A phenylalanine on one of the target's helices sat amid the binding site, touched by residues from all three CDR loops of the starting nanobody. The target was a DUF222 domain-containing protein, possibly just one domain of it. All structures and binding effects here were computed, and none was tested experimentally.

Target sequence: MEVRRPKVLDTHPGEEIVAWAREQLAIAQSILDNPGGGLLFATQTIGQVRSGLAERDATRWREVVELLDRAEDASVHREFGVARKLLDEAAAKVV

Starting nanobody: QVQLQESGGGLVQAGGSLRLSCTTSGRLSSIKIVSWFRQAPGEEREFVGAILVSNDITIYADSVKGRFTISRDNAKNTFYLQMNSLKTEDTAVYYCAAGETYAIPAPEGYDYWGQGTQVTVSS

Here is the predicted structure of the unmutated complex.
């Protein structure tokens, strides 16, 4: 499967990116609880949030970006419990 | 309670381009994925590509890799399938489908279907 992930840059100015990121992480959390056919969307959604936050402000989001990187990796390896816990920790820090 | 209508099909020469539209209406807030499928005579429906509505991430079957692009226009409630570098093997009825769950590439995971639009690619 070919995947294309749009950039987040100018679609969520200022603090709107926080609300957007929280929404996307909630979607990824939902998929990881029942992956079915949606796992690829979950891993790509996590990656989109990770890259978008890092591009916007790598210093502010450093801890979240690191957690999401690990959650993305755990999801790819089908370690859903690990991925879910990392995702929960990251989501709590998106403020 | 969601309606889908495809348009834009027709006859095109190999190597050409065509853009399909999928106009959506009804209760759209429950839709999570919009996908394109195609079906040639005597064959099962084949997954073409999907878009995750929340963030516009798109996924494509390898058979259309690099040639097809899914996009949308939220103001028009319309999803597009841009088909470039068309081959005779792309000849099929193209369907858009919408799902309330994150099921791909399985057709049985989609709740709403359009009637289809014919695409014919001549040599």
């Amino acid at each position: 499967m070919e995947v294309r992930r749009p950039k987040v840059l100018d679609t969520h100015p200022g603090e709107e990116i926080v609300a957007w990121a929280r929404e996307q992480l909630a979607i990824a959390q939902s998929i990881l609880d029942n992956p079915g056919g949606g796992l690829l969307f979950a891993t790509q959604t996590i990656g989109q949030v990770r890259s978008g936050l890092a591009e916007r402000d790598a210093t502010r989001w450093r801890e979240v970006v690191e957690l999401l990187d690990r959650a993305e990796d755990a999801s790819v390896h089908r370690e859903f419990g690990v991925a879910r816990k990392l995702l929960d920790e990251a989501a709590a820090k998106v403020v | 309670q969601v309606q889908l209508q495809e348009s834009g099909g027709g006859l095109v020469q190999a190597g050409g381009s065509l853009r399909l539209s999928c106009t959506t209406s009804g209760r759209l807030s429950s839709i999570k994925i919009v996908s394109w499928f195609r079906q040639a005579p005597g064959e099962e429906r084949e997954f073409v590509g999907a878009i995750l509505v929340s963030n516009d991430i798109t996924i494509y079957a390898d058979s259309v890799k690099g040639r097809f692009t899914i996009s949308r226009d939220n103001a028009k409630n319309t999803f597009y399938l841009q088909m470039n570098s068309l081959k005779t093997e792309d000849t099929a009825v193209y369907y858009c489908a919408a799902g309330e769950t994150y099921a791909i590439p399985a057709p049985e995971g989609y709740d709403y279907w359009g009637q289809g639009t014919q695409v014919t690619v001549s040599s």

Numbering runs sequentially along each chain, without an antibody scheme. Each mutation was made in the best nanobody so far, called the incumbent.

## Design 1: L52V

L52V shortened a CDR2 leucine that rested against that phenylalanine, the target's F41. The variant was predicted to be strongly affinity-lowering. It could not be placed on the target with confidence. Valine branches closer to the backbone and probably could not reproduce leucine's fit against the ring.

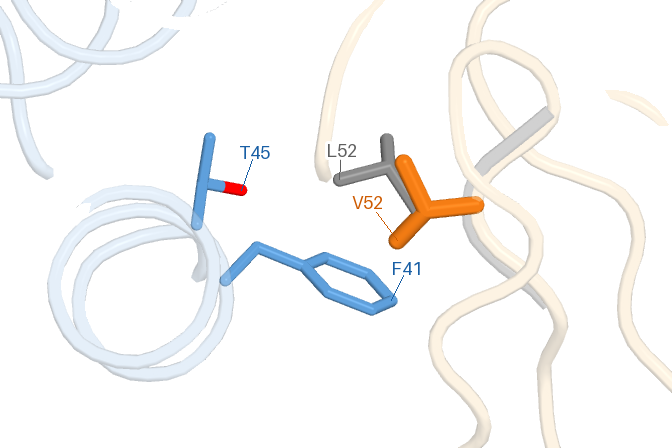
L52V laid onto the incumbent's pose near target F41 and T45, with the old side chain gray, the new one orange and target residues blue. In every panel, a dashed line is a polar contact in that particular model; the description keeps to bonds found in a majority of the models.

## Design 2: I59Y

I59Y replaced a CDR2 isoleucine nestled among target M1, V3, L40 and F41. In the modelling, the mutation appeared to compromise binding severely. No reliable complex emerged, perhaps because this hydrophobic cluster could not accommodate a large ring with a polar tip.

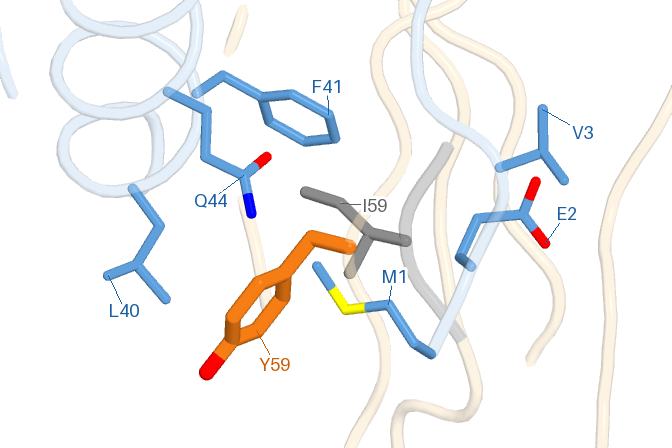
I59Y with target M1, V3, L40 and F41.

## Design 3: I59L

I59L kept the size of the side chain in that same cluster but moved its branch point. Predicted binding went down. Leucine still met target V3, L40 and F41 but lost M1, suggesting that shape mattered here as well as hydrophobicity.

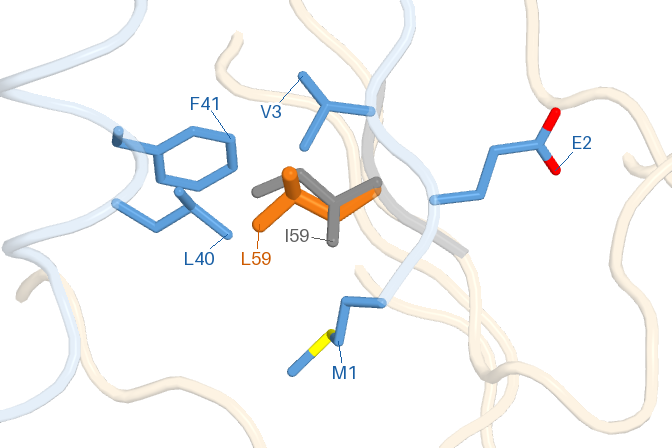
I59L among target M1, V3, L40 and F41.

## Design 4: N55S

N55S changed a CDR2 asparagine that hydrogen-bonded to target Q24 and T45 and met Q48 through packing and a backbone hydrogen bond. With serine in place, binding was expected to be greatly reduced. The pose was uncertain, but a short hydroxyl side chain probably could not span the polar partners that the amide reached.

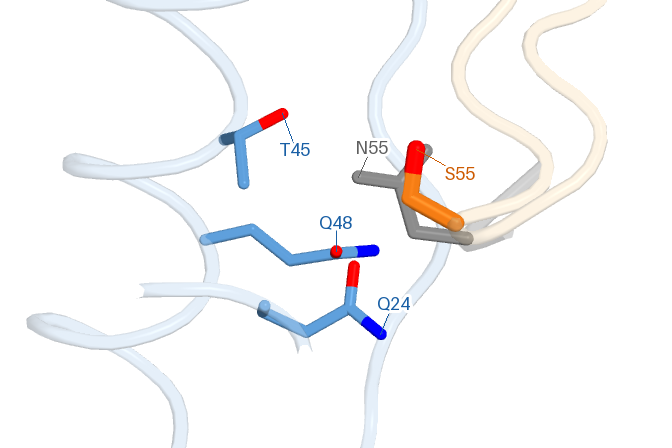
N55S laid onto the incumbent's pose beside target Q24, T45 and Q48.

## Design 5: N55T

N55T offered threonine to the asparagine's partners, target Q24, T45 and Q48. This variant was computed to be sharply affinity-lowering, and it gave no trustworthy pose. Polarity alone seemed insufficient: an amide holds its donor and acceptor on separate atoms, an arrangement that a hydroxyl cannot copy.

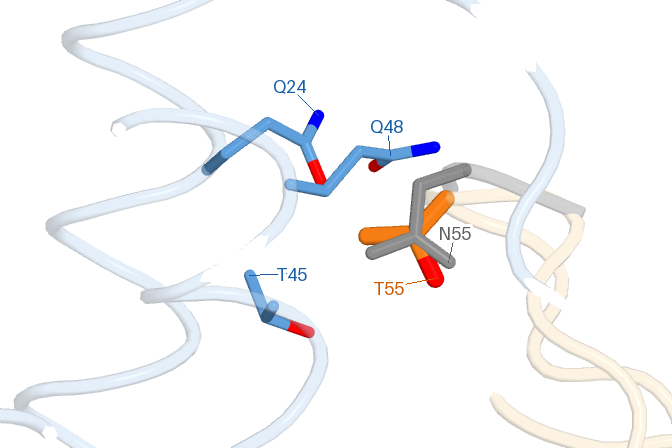
N55T overlaid on the incumbent's pose with target Q24, T45 and Q48.

## Design 6: Y102R

Y102R replaced a CDR3 tyrosine that lay against target I27 and I31 and shared a backbone-to-backbone hydrogen bond with G38. By prediction, it appeared to compromise binding badly, so the starting nanobody remained the incumbent. No dependable placement was found. A flexible, charged arginine was probably a poor match for the surface that tyrosine fitted.

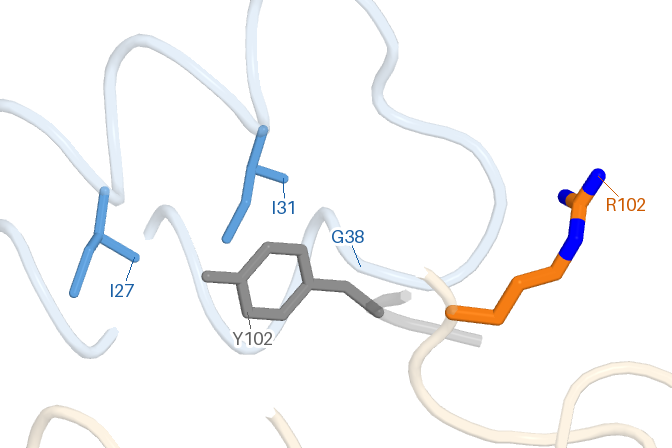
Y102R laid onto the incumbent's pose near target I27, I31 and G38.

## Design 7: A103D

A103D put aspartate in place of a CDR3 alanine that had no consistent contact with the target. Modelled binding went up by a large margin, and this design became the incumbent.

The aspartate hydrogen-bonded to the backbone of target G37. Meanwhile, binder Y102 lost its backbone bond to target G38, and binder P105 eased away from target M1. Glycine leaves its backbone accessible, so the gain may have come from a side chain long enough to reach this loop.

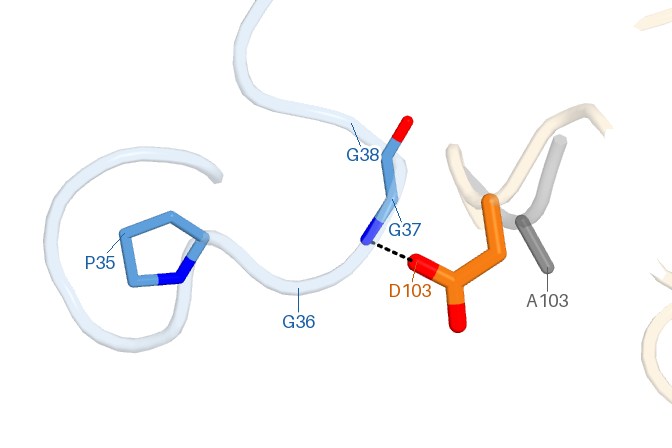
A103D beside target P35, G36, G37 and G38.

## Design 8: P105K

P105K exchanged a CDR3 proline, now only grazing target M1, for lysine. With it applied, predicted binding was enhanced, and the mutation was carried forward alongside A103D.

The lysine made no persistent contact in this design, while binder D103 traded its hydrogen bond to target G37 for packing against it. These contacts did not explain the gain, although removing proline's backbone constraint may have let the loop settle differently.

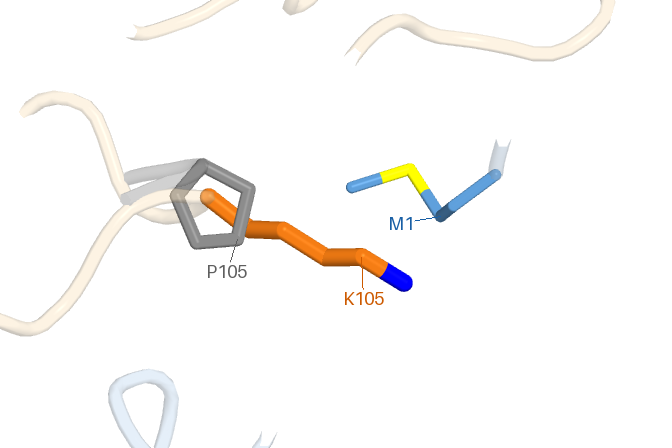
P105K near target M1.

## Design 9: Y102F

Y102F removed the hydroxyl from the tyrosine lying on target I27 and I31. The variant was predicted to be strongly affinity-lowering, with no convincing pose. An aromatic ring alone was apparently not enough. The hydroxyl had shown no hydrogen bond to the target, so the contacts left its importance unexplained.

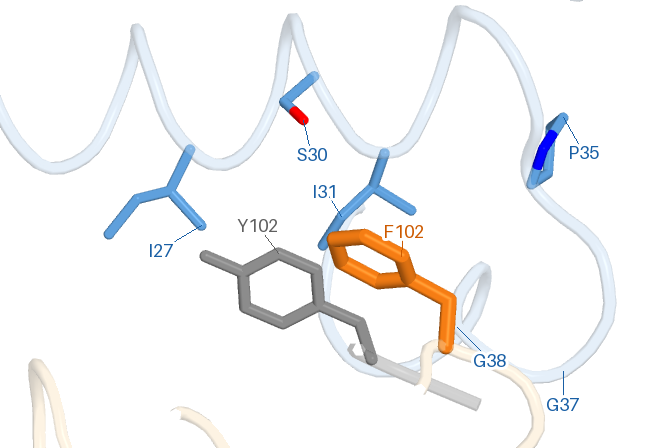
Y102F overlaid on the incumbent's pose with target I27, S30, I31 and G38.

## Design 10: I104F

I104F introduced a ring where a CDR3 isoleucine had touched only target F41. In the calculations it appeared to boost binding, and it joined A103D and P105K in the incumbent.

The phenylalanine kept target F41 and also reached M1, G37 and L40, while binder N55 gained packing against target Q24. The broader side chain probably covered hydrophobic surface that isoleucine had left open.

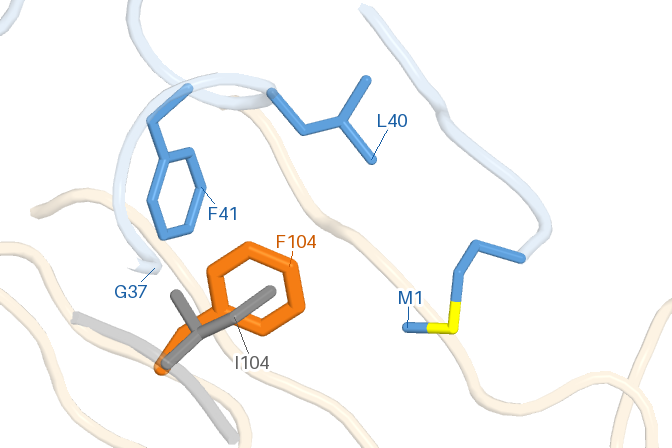
I104F with target M1, G37, L40 and F41.

## Design 11: S54N

S54N enlarged a CDR2 serine that hydrogen-bonded to target Q24 through both its side chain and its backbone. Computed binding went down steeply. The asparagine lay against target I27 instead of making those bonds, and binder N55 lost its packing on target Q24. Serine's small size had probably let the loop sit close to that glutamine.

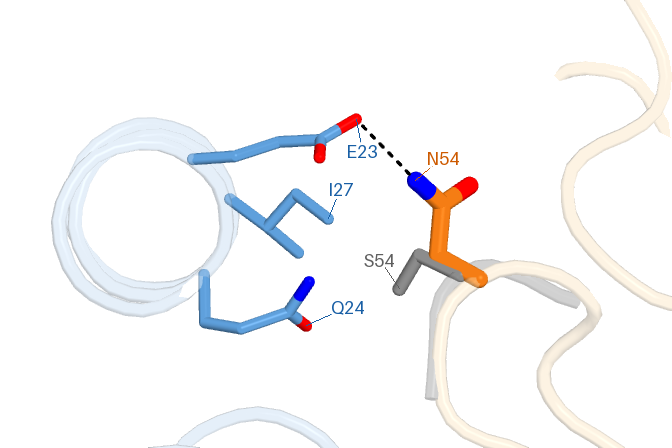
S54N near target E23, Q24 and I27.

## Design 12: N55G

N55G removed the side chain that by now hydrogen-bonded to target Q24, T45 and Q48. With glycine there, binding was expected to be much reduced, and the nanobody's placement became unreliable. As with serine and threonine, the likeliest cause was loss of the amide and its polar network.

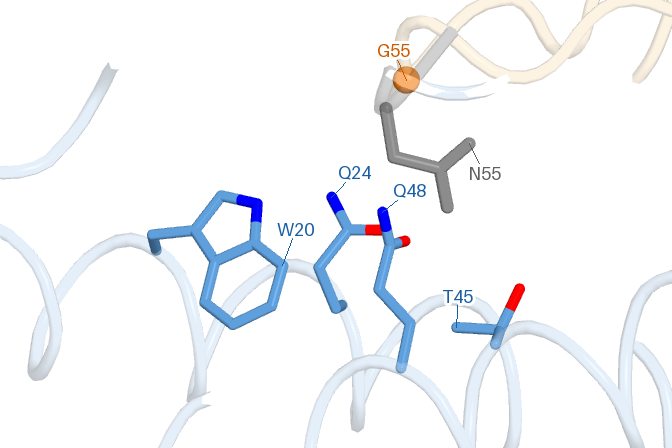
N55G with target W20, Q24, T45 and Q48.

## Design 13: D103Y

D103Y swapped the aspartate resting on target G37 for tyrosine. The variant was modelled as roughly affinity-preserving, and the incumbent kept aspartate. Tyrosine also leaned on target G37, though binder N55 lost its packing against target Q24. That such different residues fared alike suggested that reaching the loop mattered more than carrying a negative charge.

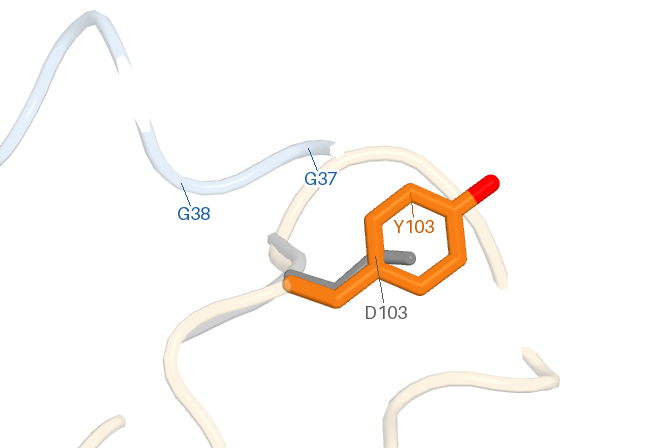
D103Y beside target G37 and G38.

## Design 14: I57V

I57V trimmed a carbon from a CDR2 isoleucine that touched target R5, F41, Q44, T45 and Q48. According to the prediction, this appeared to compromise binding. Valine retained only target F41 and Q44, so the extra length had probably helped bridge the helix and the target's N-terminal segment.

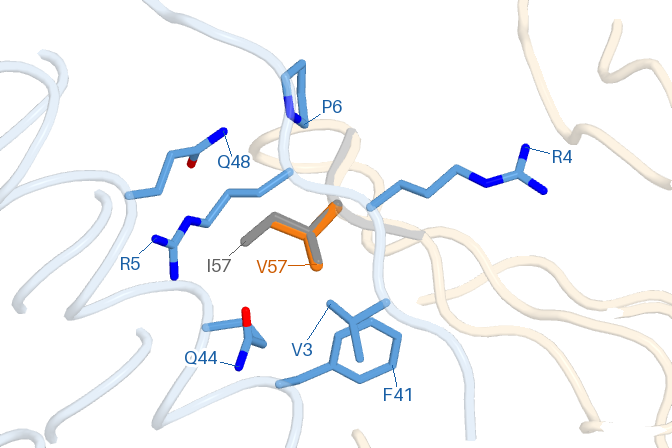
I57V among target R5, F41, Q44 and Q48.

## Design 15: L52W

L52W put tryptophan in place of the leucine against target F41. Predicted binding fell sharply, and no credible pose was obtained. Since the smaller valine had also fared poorly, this position probably required a close steric fit.

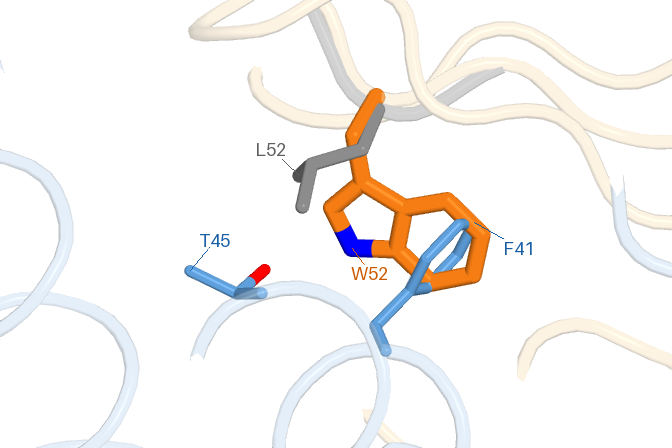
L52W laid onto the incumbent's pose near target F41 and T45.

## Design 16: D56L

D56L replaced a CDR2 aspartate that only brushed target R4 and P6. With it applied, modelled binding was about maintained, and the incumbent stood.

Leucine remained just as peripheral, which may explain the tolerance. Binder S54 lost its backbone bond to target Q24, and binder N55 lost packing on target Q24 and a hydrogen bond to target Q48, with no evident net cost.

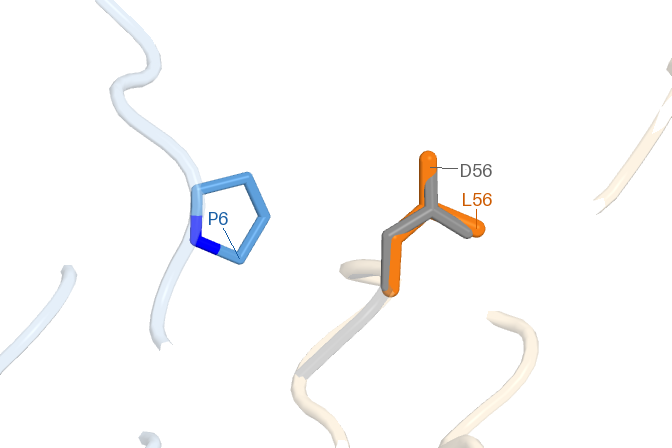
D56L near target P6.

## What the target wants from a binder

The best design carried A103D, P105K and I104F, all in CDR3. It was predicted to bind far better than the starting nanobody, and its interface was modelled with confidence.

Final sequence: QVQLQESGGGLVQAGGSLRLSCTTSGRLSSIKIVSWFRQAPGEEREFVGAILVSNDITIYADSVKGRFTISRDNAKNTFYLQMNSLKTEDTAVYYCAAGETYDFKAPEGYDYWGQGTQVTVSS

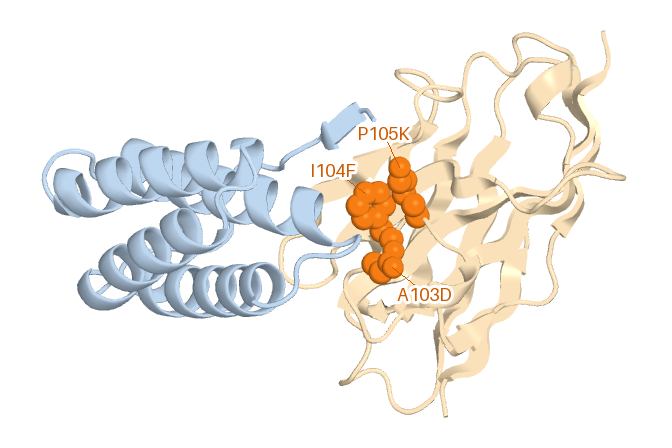
The whole final complex, with the target pale blue, the binder pale orange and the side chains that differ from the start as orange spheres.

The predictions favored closely fitted hydrophobic side chains around target F41: leucine at binder position 52, isoleucine at 57 and 59, and phenylalanine at 104. Beside them, the target's polar Q24, T45 and Q48 were best served by serine at binder position 54 and asparagine at 55. Binder T58 and Y60 paired backbone to backbone with target R4 and E2, supported by nearby framework contacts, although no mutation probed those binder residues.

Elsewhere in CDR3, the predictions favored tyrosine at 102 against target I27 and I31, and a residue at 103 able to reach target G37, whether aspartate or tyrosine. Lysine was preferred to proline at 105 and touched target M1 in the final complex. Binder position 56, at the rim, accepted either aspartate or leucine.

The changes to avoid, by these predictions, were resizing binder L52, enlarging S54, shortening I57, reshaping I59, and giving up the amide of N55 or the hydroxyl of Y102. At these positions, even substitutions usually considered conservative lowered the expected binding.